Interviewer: How does a helical binder grip a site made largely of loops, where greasy side chains lie among exposed backbone groups and charges? That is the problem posed by this thioesterase domain-containing protein from Gammaproteobacteria.

The target sequence is MDDSEIRTLISLVPYARTIGIKMSEETGCYLLPVKMSNVGNPTLPALHGGAVAGFMELSAMLYVLQQSESEKIPKVIDFAVDYVRAGKYLATHSRCKLVYLGRRMINVSVSAWQEDEAAPIAMARAQFLIKG

The starting minibinder, 85 residues long, is NKLKKKLQKELKKEIEKLIKSLEKIAKKESKKIAKQIQKIIDFFNQIIKNIDQAFQGEDPEEQFDDLKKSSKQIVENELEDIFNQ

This is the structural model for those sequences.
């Protein structure tokens, strides 16, 4: 899918709208802006762990859509997140990388960071079923 | 400790400015929109209520800059969502 079609898809998916995921200018990179829905506890404001995981999973899904000619949302086979440190009350960036592409499966790695890409707050691996 | 209390007071002032601006906008809007803006105000009132828990980390000046910048960004992002529906 091209970027215009992906932006439309984001607007139609309730969870994507809730967290406010955006595409960054660099291909394969995404942005989670600061929003009330993404803050875990306003008393000690920090990024919600569920928002981090959801952001990384959506990033991987959008990445697969950008890499394929298919307009169908890919089916998640597996998703695992390693939390490295608590997310701050800041916007979060992600970068997806292709781990491998098979005939029926695609494996994507995701790194999420806030201030320094070399010091991520979380890392994830996602596997998707692809057709064709 | 003296720096921490100074930053807490200054952040409270910055957040109170955001709340006042939001209240002014809400007065001009429909009941539905004003209710949505009130959720933003409630969020910031929670931060103020617990301001003494802010700046517990190793770099309080960096935390202040982050909190100030992100609080302004939340207002912009939430208002954009409200008015672009």
């Amino acid at each position: 899918m091209d970027d215009s079609e992906i932006r439309t898809l984001i607007s139609l998916v309730p969870y994507a709208r809730t967290i406010g995921i955006k595409m960054s200018e660099e291909t394969g990179c995404y942005l989670l802006p600061v929003k009330m829905s993404n803050v875990g506890n306003p008393t000690l404001p920090a990024l919600h762990g569920g928002a981090v995981a959801g952001f990384m999973e959506l990033s991987a899904m959008l990445y697969v859509l950008q890499q394929s000619e298919s307009e169908k949302i890919p089916k998640v086979i597996d998703f695992a997140v390693d939390y490295v440190r608590a997310g701050k009350y800041l916007a979060t960036h992600s970068r997806c990388k292709l781990v491998y592409l098979g005939r029926r499966m695609i494996n994507v790695s995701v790194s999420a960071w806030q201030e320094d890409e070399a010091a991520p707050i979380a890392m994830a691996r996602a596997q998707f079923l692809i057709k064709g | 400790n003296k720096l921490k209390k100074k930053l807490q007071k200054e952040l409270k002032k910055e957040i109170e400015k955001l709340i006042k601006s939001l209240e002014k906008i809400a007065k001009k809007e429909s009941k539905k929109i004003a209710k949505q803006i009130q959720k933003i105000i409630d969020f910031f009132n929670q931060i103020i209520k617990n301001i003494d828990q802010a700046f517990q980390g190793e770099d309080p000046e960096e935390q202040f800059d982050d909190l100030k910048k992100s609080s302004k960004q939340i207002v912009e992002n939430e208002l954009e969502d409200i008015f672009n529906q």

Designer: It has to cover the nonpolar surface while giving partners to the polar groups it shields from water. Every structure and outcome we discuss is computed, not measured. In the starting design, the binder's second helix lies along the target's Met36, Pro42 and Thr43, while its third meets the target's Val34, Lys35, Met36 and Tyr89.

Interviewer: With that design as the running best, what does F43I in the second helix do?

Designer: It is predicted to bind far more weakly. The binder's Phe43 rests against the target's Met36, Val39, Pro42 and Tyr89, and with isoleucine the complex has no dependable arrangement. Both side chains are hydrophobic, so the ring's breadth and reach probably matter.

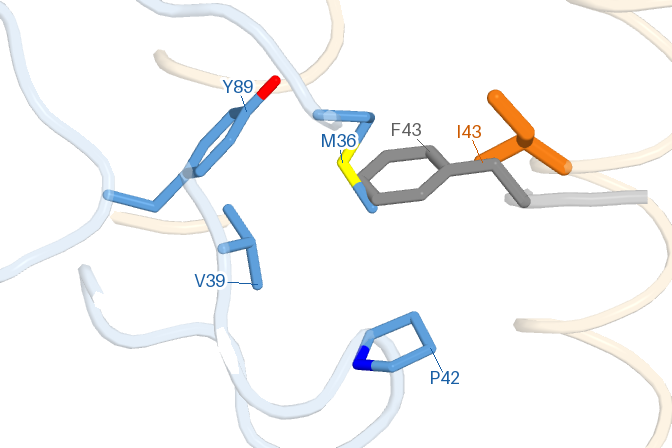
F43I beside the target's Met36, Val39, Pro42 and Tyr89, with the old side chain gray, the new one orange and target residues blue. In every panel, a dashed line is a polar contact in that particular model; a bond that most other predictions lack is treated as absent in the text.

Interviewer: And next door, F44S?

Designer: Weaker binding is predicted, with the placement uncertain. The binder's Phe44 only grazes the target's Tyr89, so direct contact explains little. The ring may help hold the binder's own helices together, which a small polar serine would do poorly.

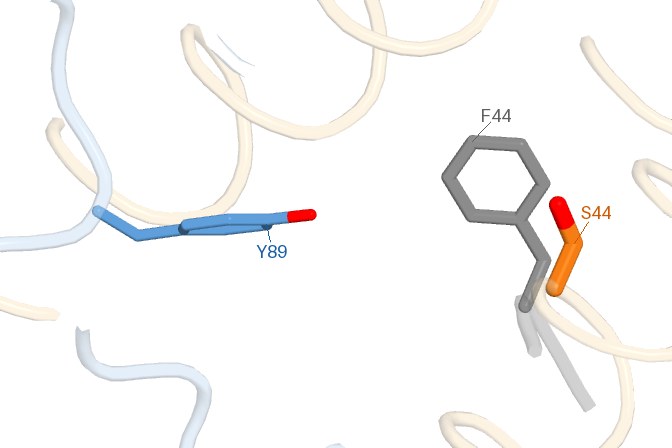
F44S with the target's Tyr89.

Interviewer: How does E78Q in the third helix fare?

Designer: That variant is predicted to bind more weakly. The binder's Glu78 lies against the target's Met36 and hydrogen bonds to its backbone, whereas the glutamine version finds no reliable position. Their shapes are nearly identical, which suggests the charge matters: a carboxylate is a stronger hydrogen bond acceptor than an amide.

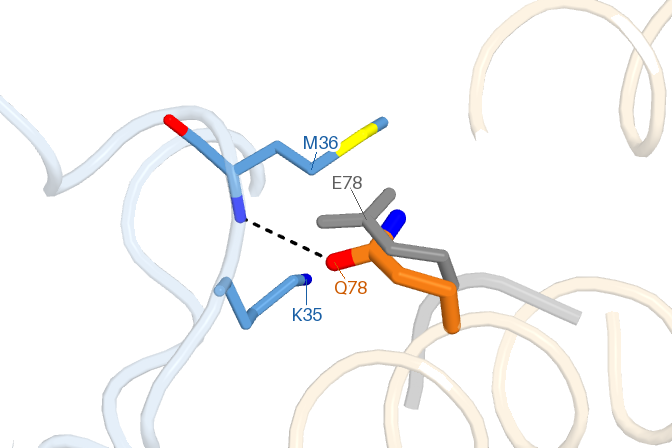
E78Q near the target's Lys35 and Met36.

Interviewer: What about S70V, on the same helix?

Designer: The prediction is weaker binding. The binder's Ser70 touches the target's Val34 and Tyr89 and hydrogen bonds to the Tyr89 backbone. Valine, with no hydroxyl, keeps only a nonpolar contact with Tyr89. The binder's Phe43, Gln46 and Asn50 also lose touch with the target's Tyr89, Pro42 and Thr43 respectively, so the extra bulk may shift the whole interface.

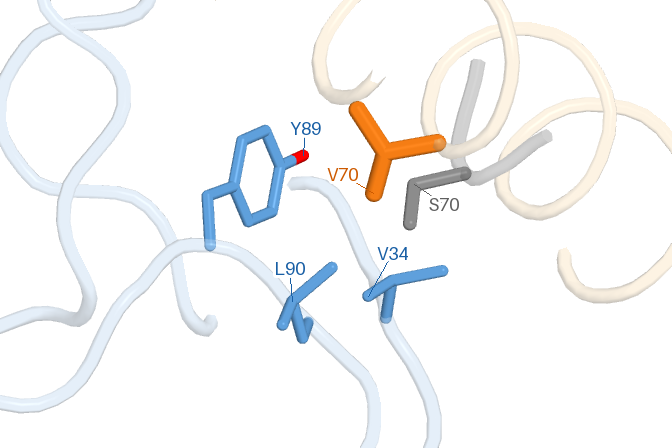
S70V among the target's Val34, Tyr89 and Leu90.

Interviewer: Further along that helix, what comes of N77Y?

Designer: It is expected to bind more weakly. The binder's Asn77 hydrogen bonds to the backbone of the target's Val34, and tyrosine trades that bond for packing against the target's Pro33 and Val34. The binder also loses its Ser70 backbone bond, along with contacts from Gln46 to the target's Pro42 and from Ile74 to the target's Lys35. The added surface apparently cannot repay those losses.

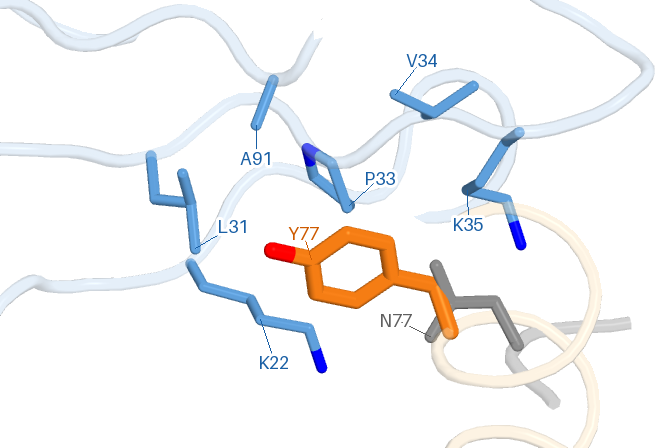
N77Y with nearby target residues, including Pro33, Val34 and Lys35.

Interviewer: What happens with L67S, also in the third helix?

Designer: Binding is predicted to be far weaker. The binder's Leu67 nestles against the target's Pro45 and Tyr89, and with serine no convincing complex emerges. A short polar side chain probably leaves those rings poorly covered.

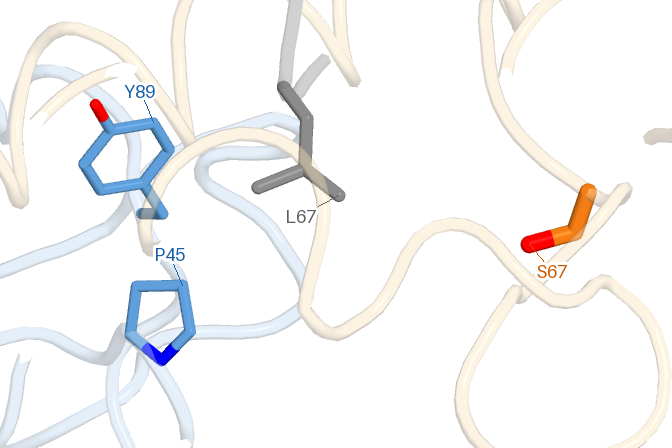
L67S laid onto the earlier design's pose, with the target's Pro45 and Tyr89.

Interviewer: Back at the binder's position 70, what does S70F give?

Designer: A design predicted to bind more weakly, with no trustworthy placement. Phenylalanine cannot make the serine's hydrogen bond to the target's Tyr89 backbone, and it needs much more room.

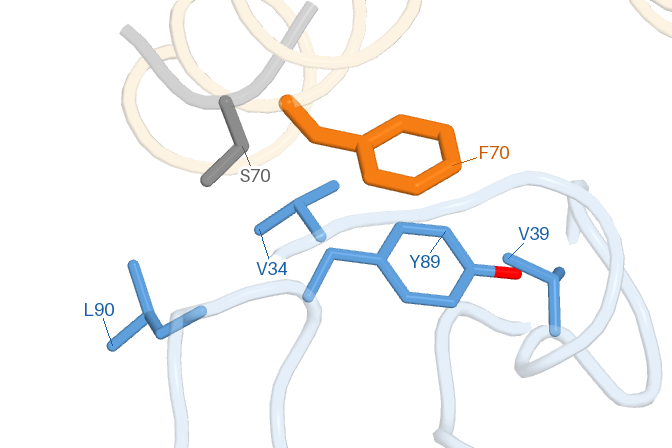
S70F beside the target's Val34, Val39, Tyr89 and Leu90.

Interviewer: And S70E?

Designer: This one is predicted to bind far more weakly, and its docking is unresolved. Glutamate is polar, but it is longer than serine and normally cannot donate a hydrogen bond. Burying its charge between the target's Val34 and Tyr89 would probably be costly.

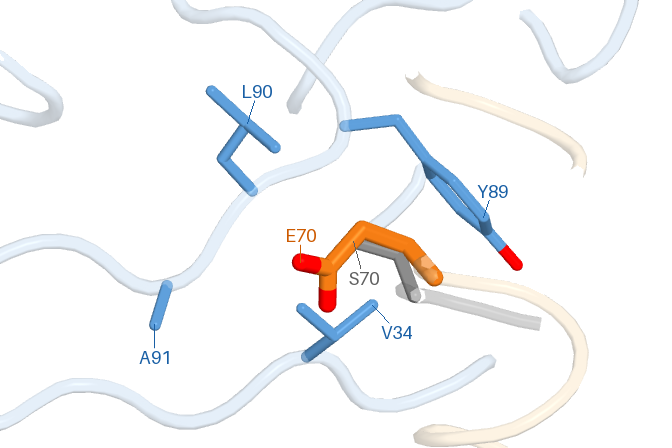
S70E near the target's Val34, Tyr89, Leu90 and Ala91.

Interviewer: What does reversing a charge with E78K do?

Designer: It weakens predicted binding and leaves the binder's position in doubt. Lysine cannot accept a hydrogen bond from the target's Met36 backbone as glutamate can, and it would bring positive charge near the target's Lys35.

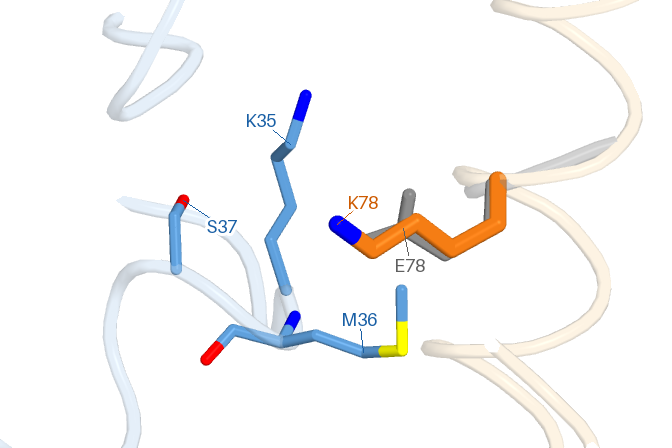
E78K laid onto the earlier design's pose, with the target's Lys35, Met36 and Ser37.

Interviewer: How about E78L at that same position?

Designer: Far weaker binding is predicted, again without a settled complex. Leucine could in principle lie against the target's Met36, but offers its backbone nothing. All the replacements here give up the carboxylate, which points to that group as the important feature.

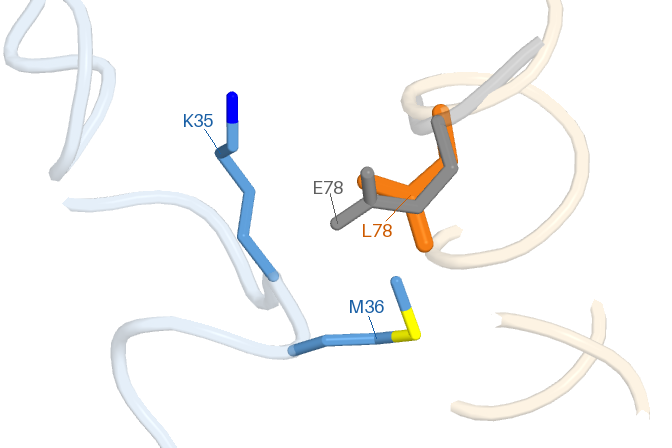
E78L laid onto the earlier design's pose, with the target's Lys35 and Met36.

Interviewer: Returning to the second helix, what is the effect of Q46D?

Designer: It is predicted to bind about as tightly as the running best, and is not adopted. The binder's Gln46 leans on the target's Pro42, while the shorter aspartate makes no lasting contact. The binder's Phe43 also slips off the target's Tyr89. Neither contact seems essential on its own.

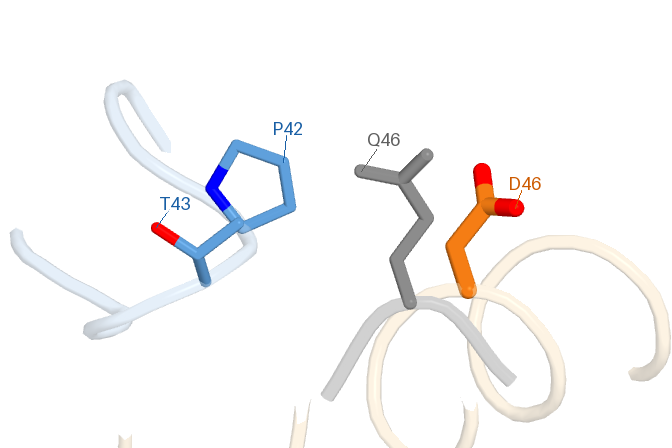
Q46D near the target's Pro42 and Thr43.

Interviewer: Where does S70Y come out?

Designer: It is predicted to bind more weakly, and cannot be placed with confidence. Tyrosine has a hydroxyl, but at the far end of a ring, probably out of position for the serine's bond to the target's Tyr89 backbone. Every substitute tried here is larger than serine and removes or relocates that hydroxyl.

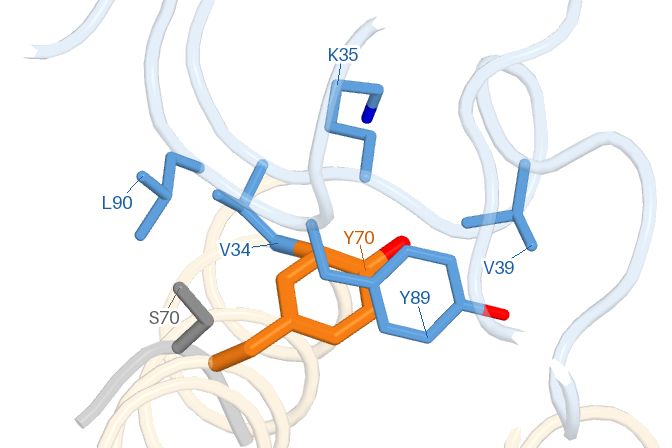
S70Y among the target's Val34, Lys35, Val39, Tyr89 and Leu90.

Interviewer: And K39M, in the second helix?

Designer: Predicted binding is essentially unchanged, so the starting design remains the running best. Lysine and methionine alike only brush the target's Met36, leaving little for a greasier side chain to bury. A new contact between the binder's Gln56 and the target's Leu44 brings no evident benefit.

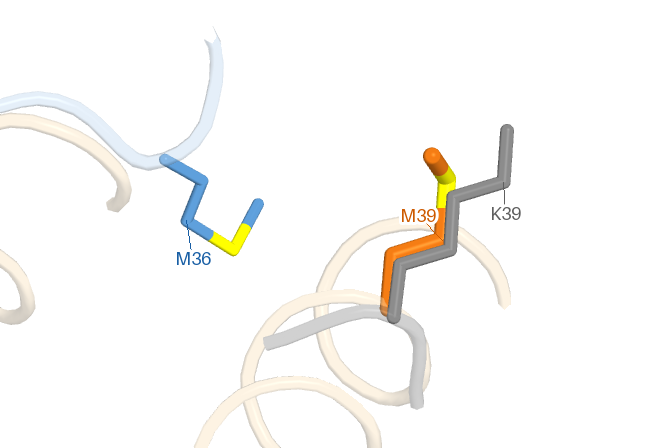
K39M with the target's Met36.

Interviewer: What does I74L do in the third helix?

Designer: It is predicted to bind far more tightly, and becomes the running best. The binder's Ile74 touches the target's Val34, Lys35 and Tyr89; leucine keeps those and reaches Met36 too. It branches further from the backbone, which may suit this hollow better, and it generally favors helices. Elsewhere, the binder's Glu80 gains a salt bridge to the target's Lys22, while the binder's Ile47 and Gln73 let go of the target's Pro42 and Val34. Some resettling may therefore contribute.

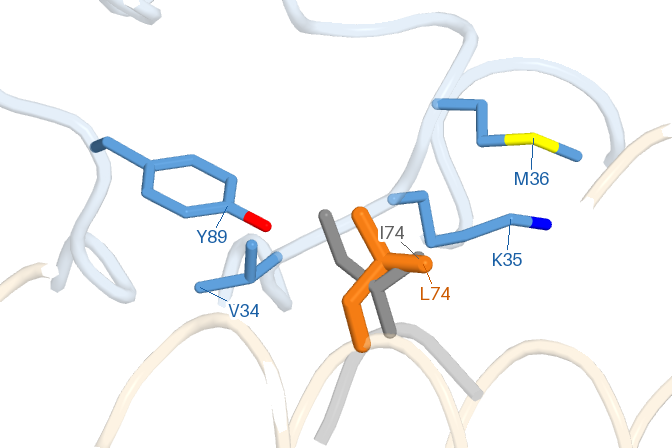
I74L among the target's Val34, Lys35, Met36 and Tyr89.

Interviewer: With Leu74 now in the binder, how does S70F behave?

Designer: Against the new running best, it is predicted to bind far more weakly. The ring touches the target's Val34, Val39, Pro45 and Tyr89, and the binder's Lys69 and Gln73 pick up the target's Leu90 and Val34. But the serine's backbone bond disappears, as does the hydrogen bond from the binder's Ser71 to the target's Tyr89. The binder's Phe43 and Asp66 also leave the target's Tyr89 and Leu90. Wider contact seems a poor exchange for the close polar fit.

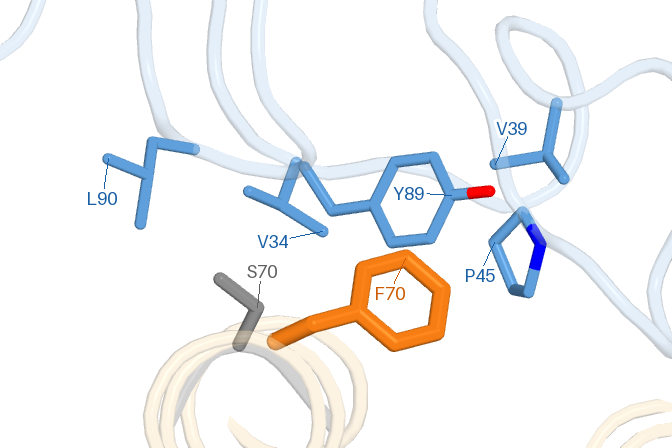
S70F beside the target's Val34, Val39, Pro45, Tyr89 and Leu90.

Interviewer: What comes of N50G in the second helix?

Designer: Tighter binding is predicted, so it joins I74L in the running best. The binder's Asn50 sits against the target's Thr43, which glycine hardly reaches. The contacts do not explain the gain, and glycine usually destabilizes a helix. Perhaps removing the side chain relieves crowding.

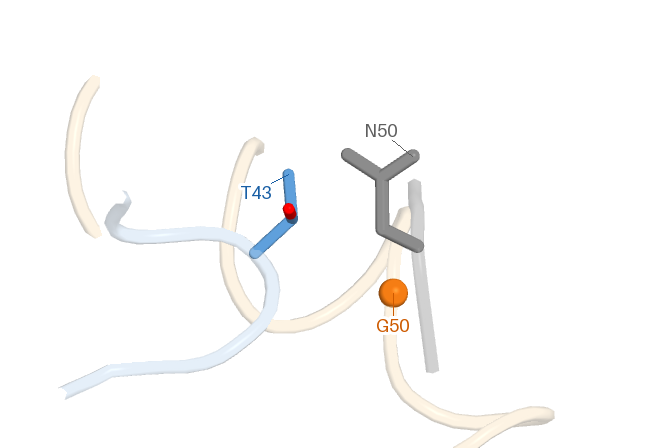
N50G with the target's Thr43.

Interviewer: On that background, what about I40L, also in the second helix?

Designer: It is predicted to bind far more weakly. Either side chain contacts the target's Met36, but with leucine the binder's Ser71 loses its hydrogen bond to the target's Tyr89, and the binder's Leu74 loses contact with that same tyrosine. The changed branching may alter how the helices sit. The same swap can thus help at one position and hurt at another.

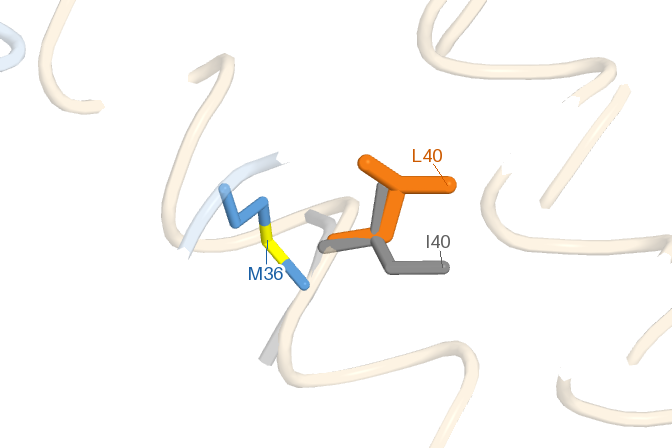
I40L with the target's Met36.

Interviewer: And G50L?

Designer: The model predicts far weaker binding. The binder's Gly50 just skims the target's Thr43, and with leucine there is no credible docking. Glycine outperforms both asparagine and leucine, consistent with there being little room beside this target loop.

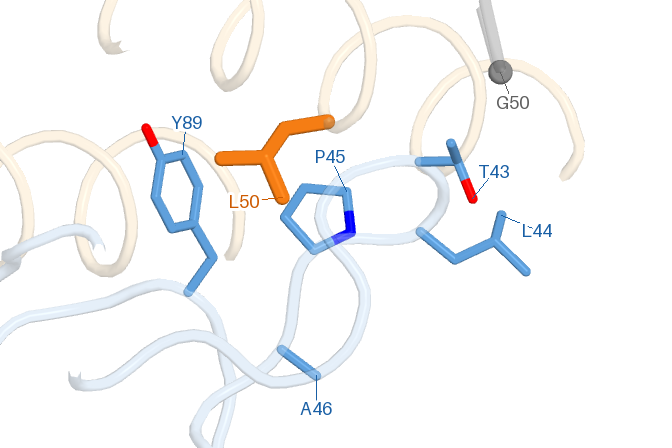
G50L laid onto the earlier design's pose, with nearby target residues including Thr43, Leu44 and Pro45.

Interviewer: Which design is best overall?

Designer: The one carrying N50G/I74L. It is predicted to bind far more tightly than the starting design, and its interface is modelled with confidence.

Its sequence is NKLKKKLQKELKKEIEKLIKSLEKIAKKESKKIAKQIQKIIDFFNQIIKGIDQAFQGEDPEEQFDDLKKSSKQLVENELEDIFNQ

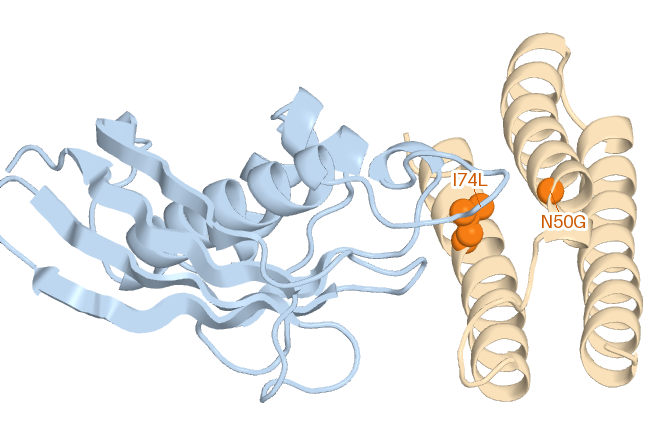
The whole final complex, with the target pale blue, the binder pale orange and the positions that differ from the start as orange spheres.

Interviewer: So what does this target want from a binder?

Designer: The predictions favor closely fitted hydrophobic side chains around the target's Met36 and Tyr89. On the binder, that means a broad aromatic ring at position 43, isoleucine at 40, and leucines at 67 and 74. The binder's Phe44 is worth keeping too, perhaps for structural support.

They also favor specific polar partners for the target's backbone: the binder's Ser70 for Tyr89, Asn77 for Val34 and Glu78 for Met36. The binder's Ser71 bond to the target's Tyr89 and its Asp81 salt bridge to the target's Lys35 persist, though neither binder residue is tested by mutation.

Binder position 50 does best with glycine, while 39 and 46 tolerate the changes tried. The predictions argue against adding bulk at 50 or 70, removing the carboxylate at 78, shrinking the hydrophobic anchors, or giving up a hydrogen bond to the target's backbone for more nonpolar surface.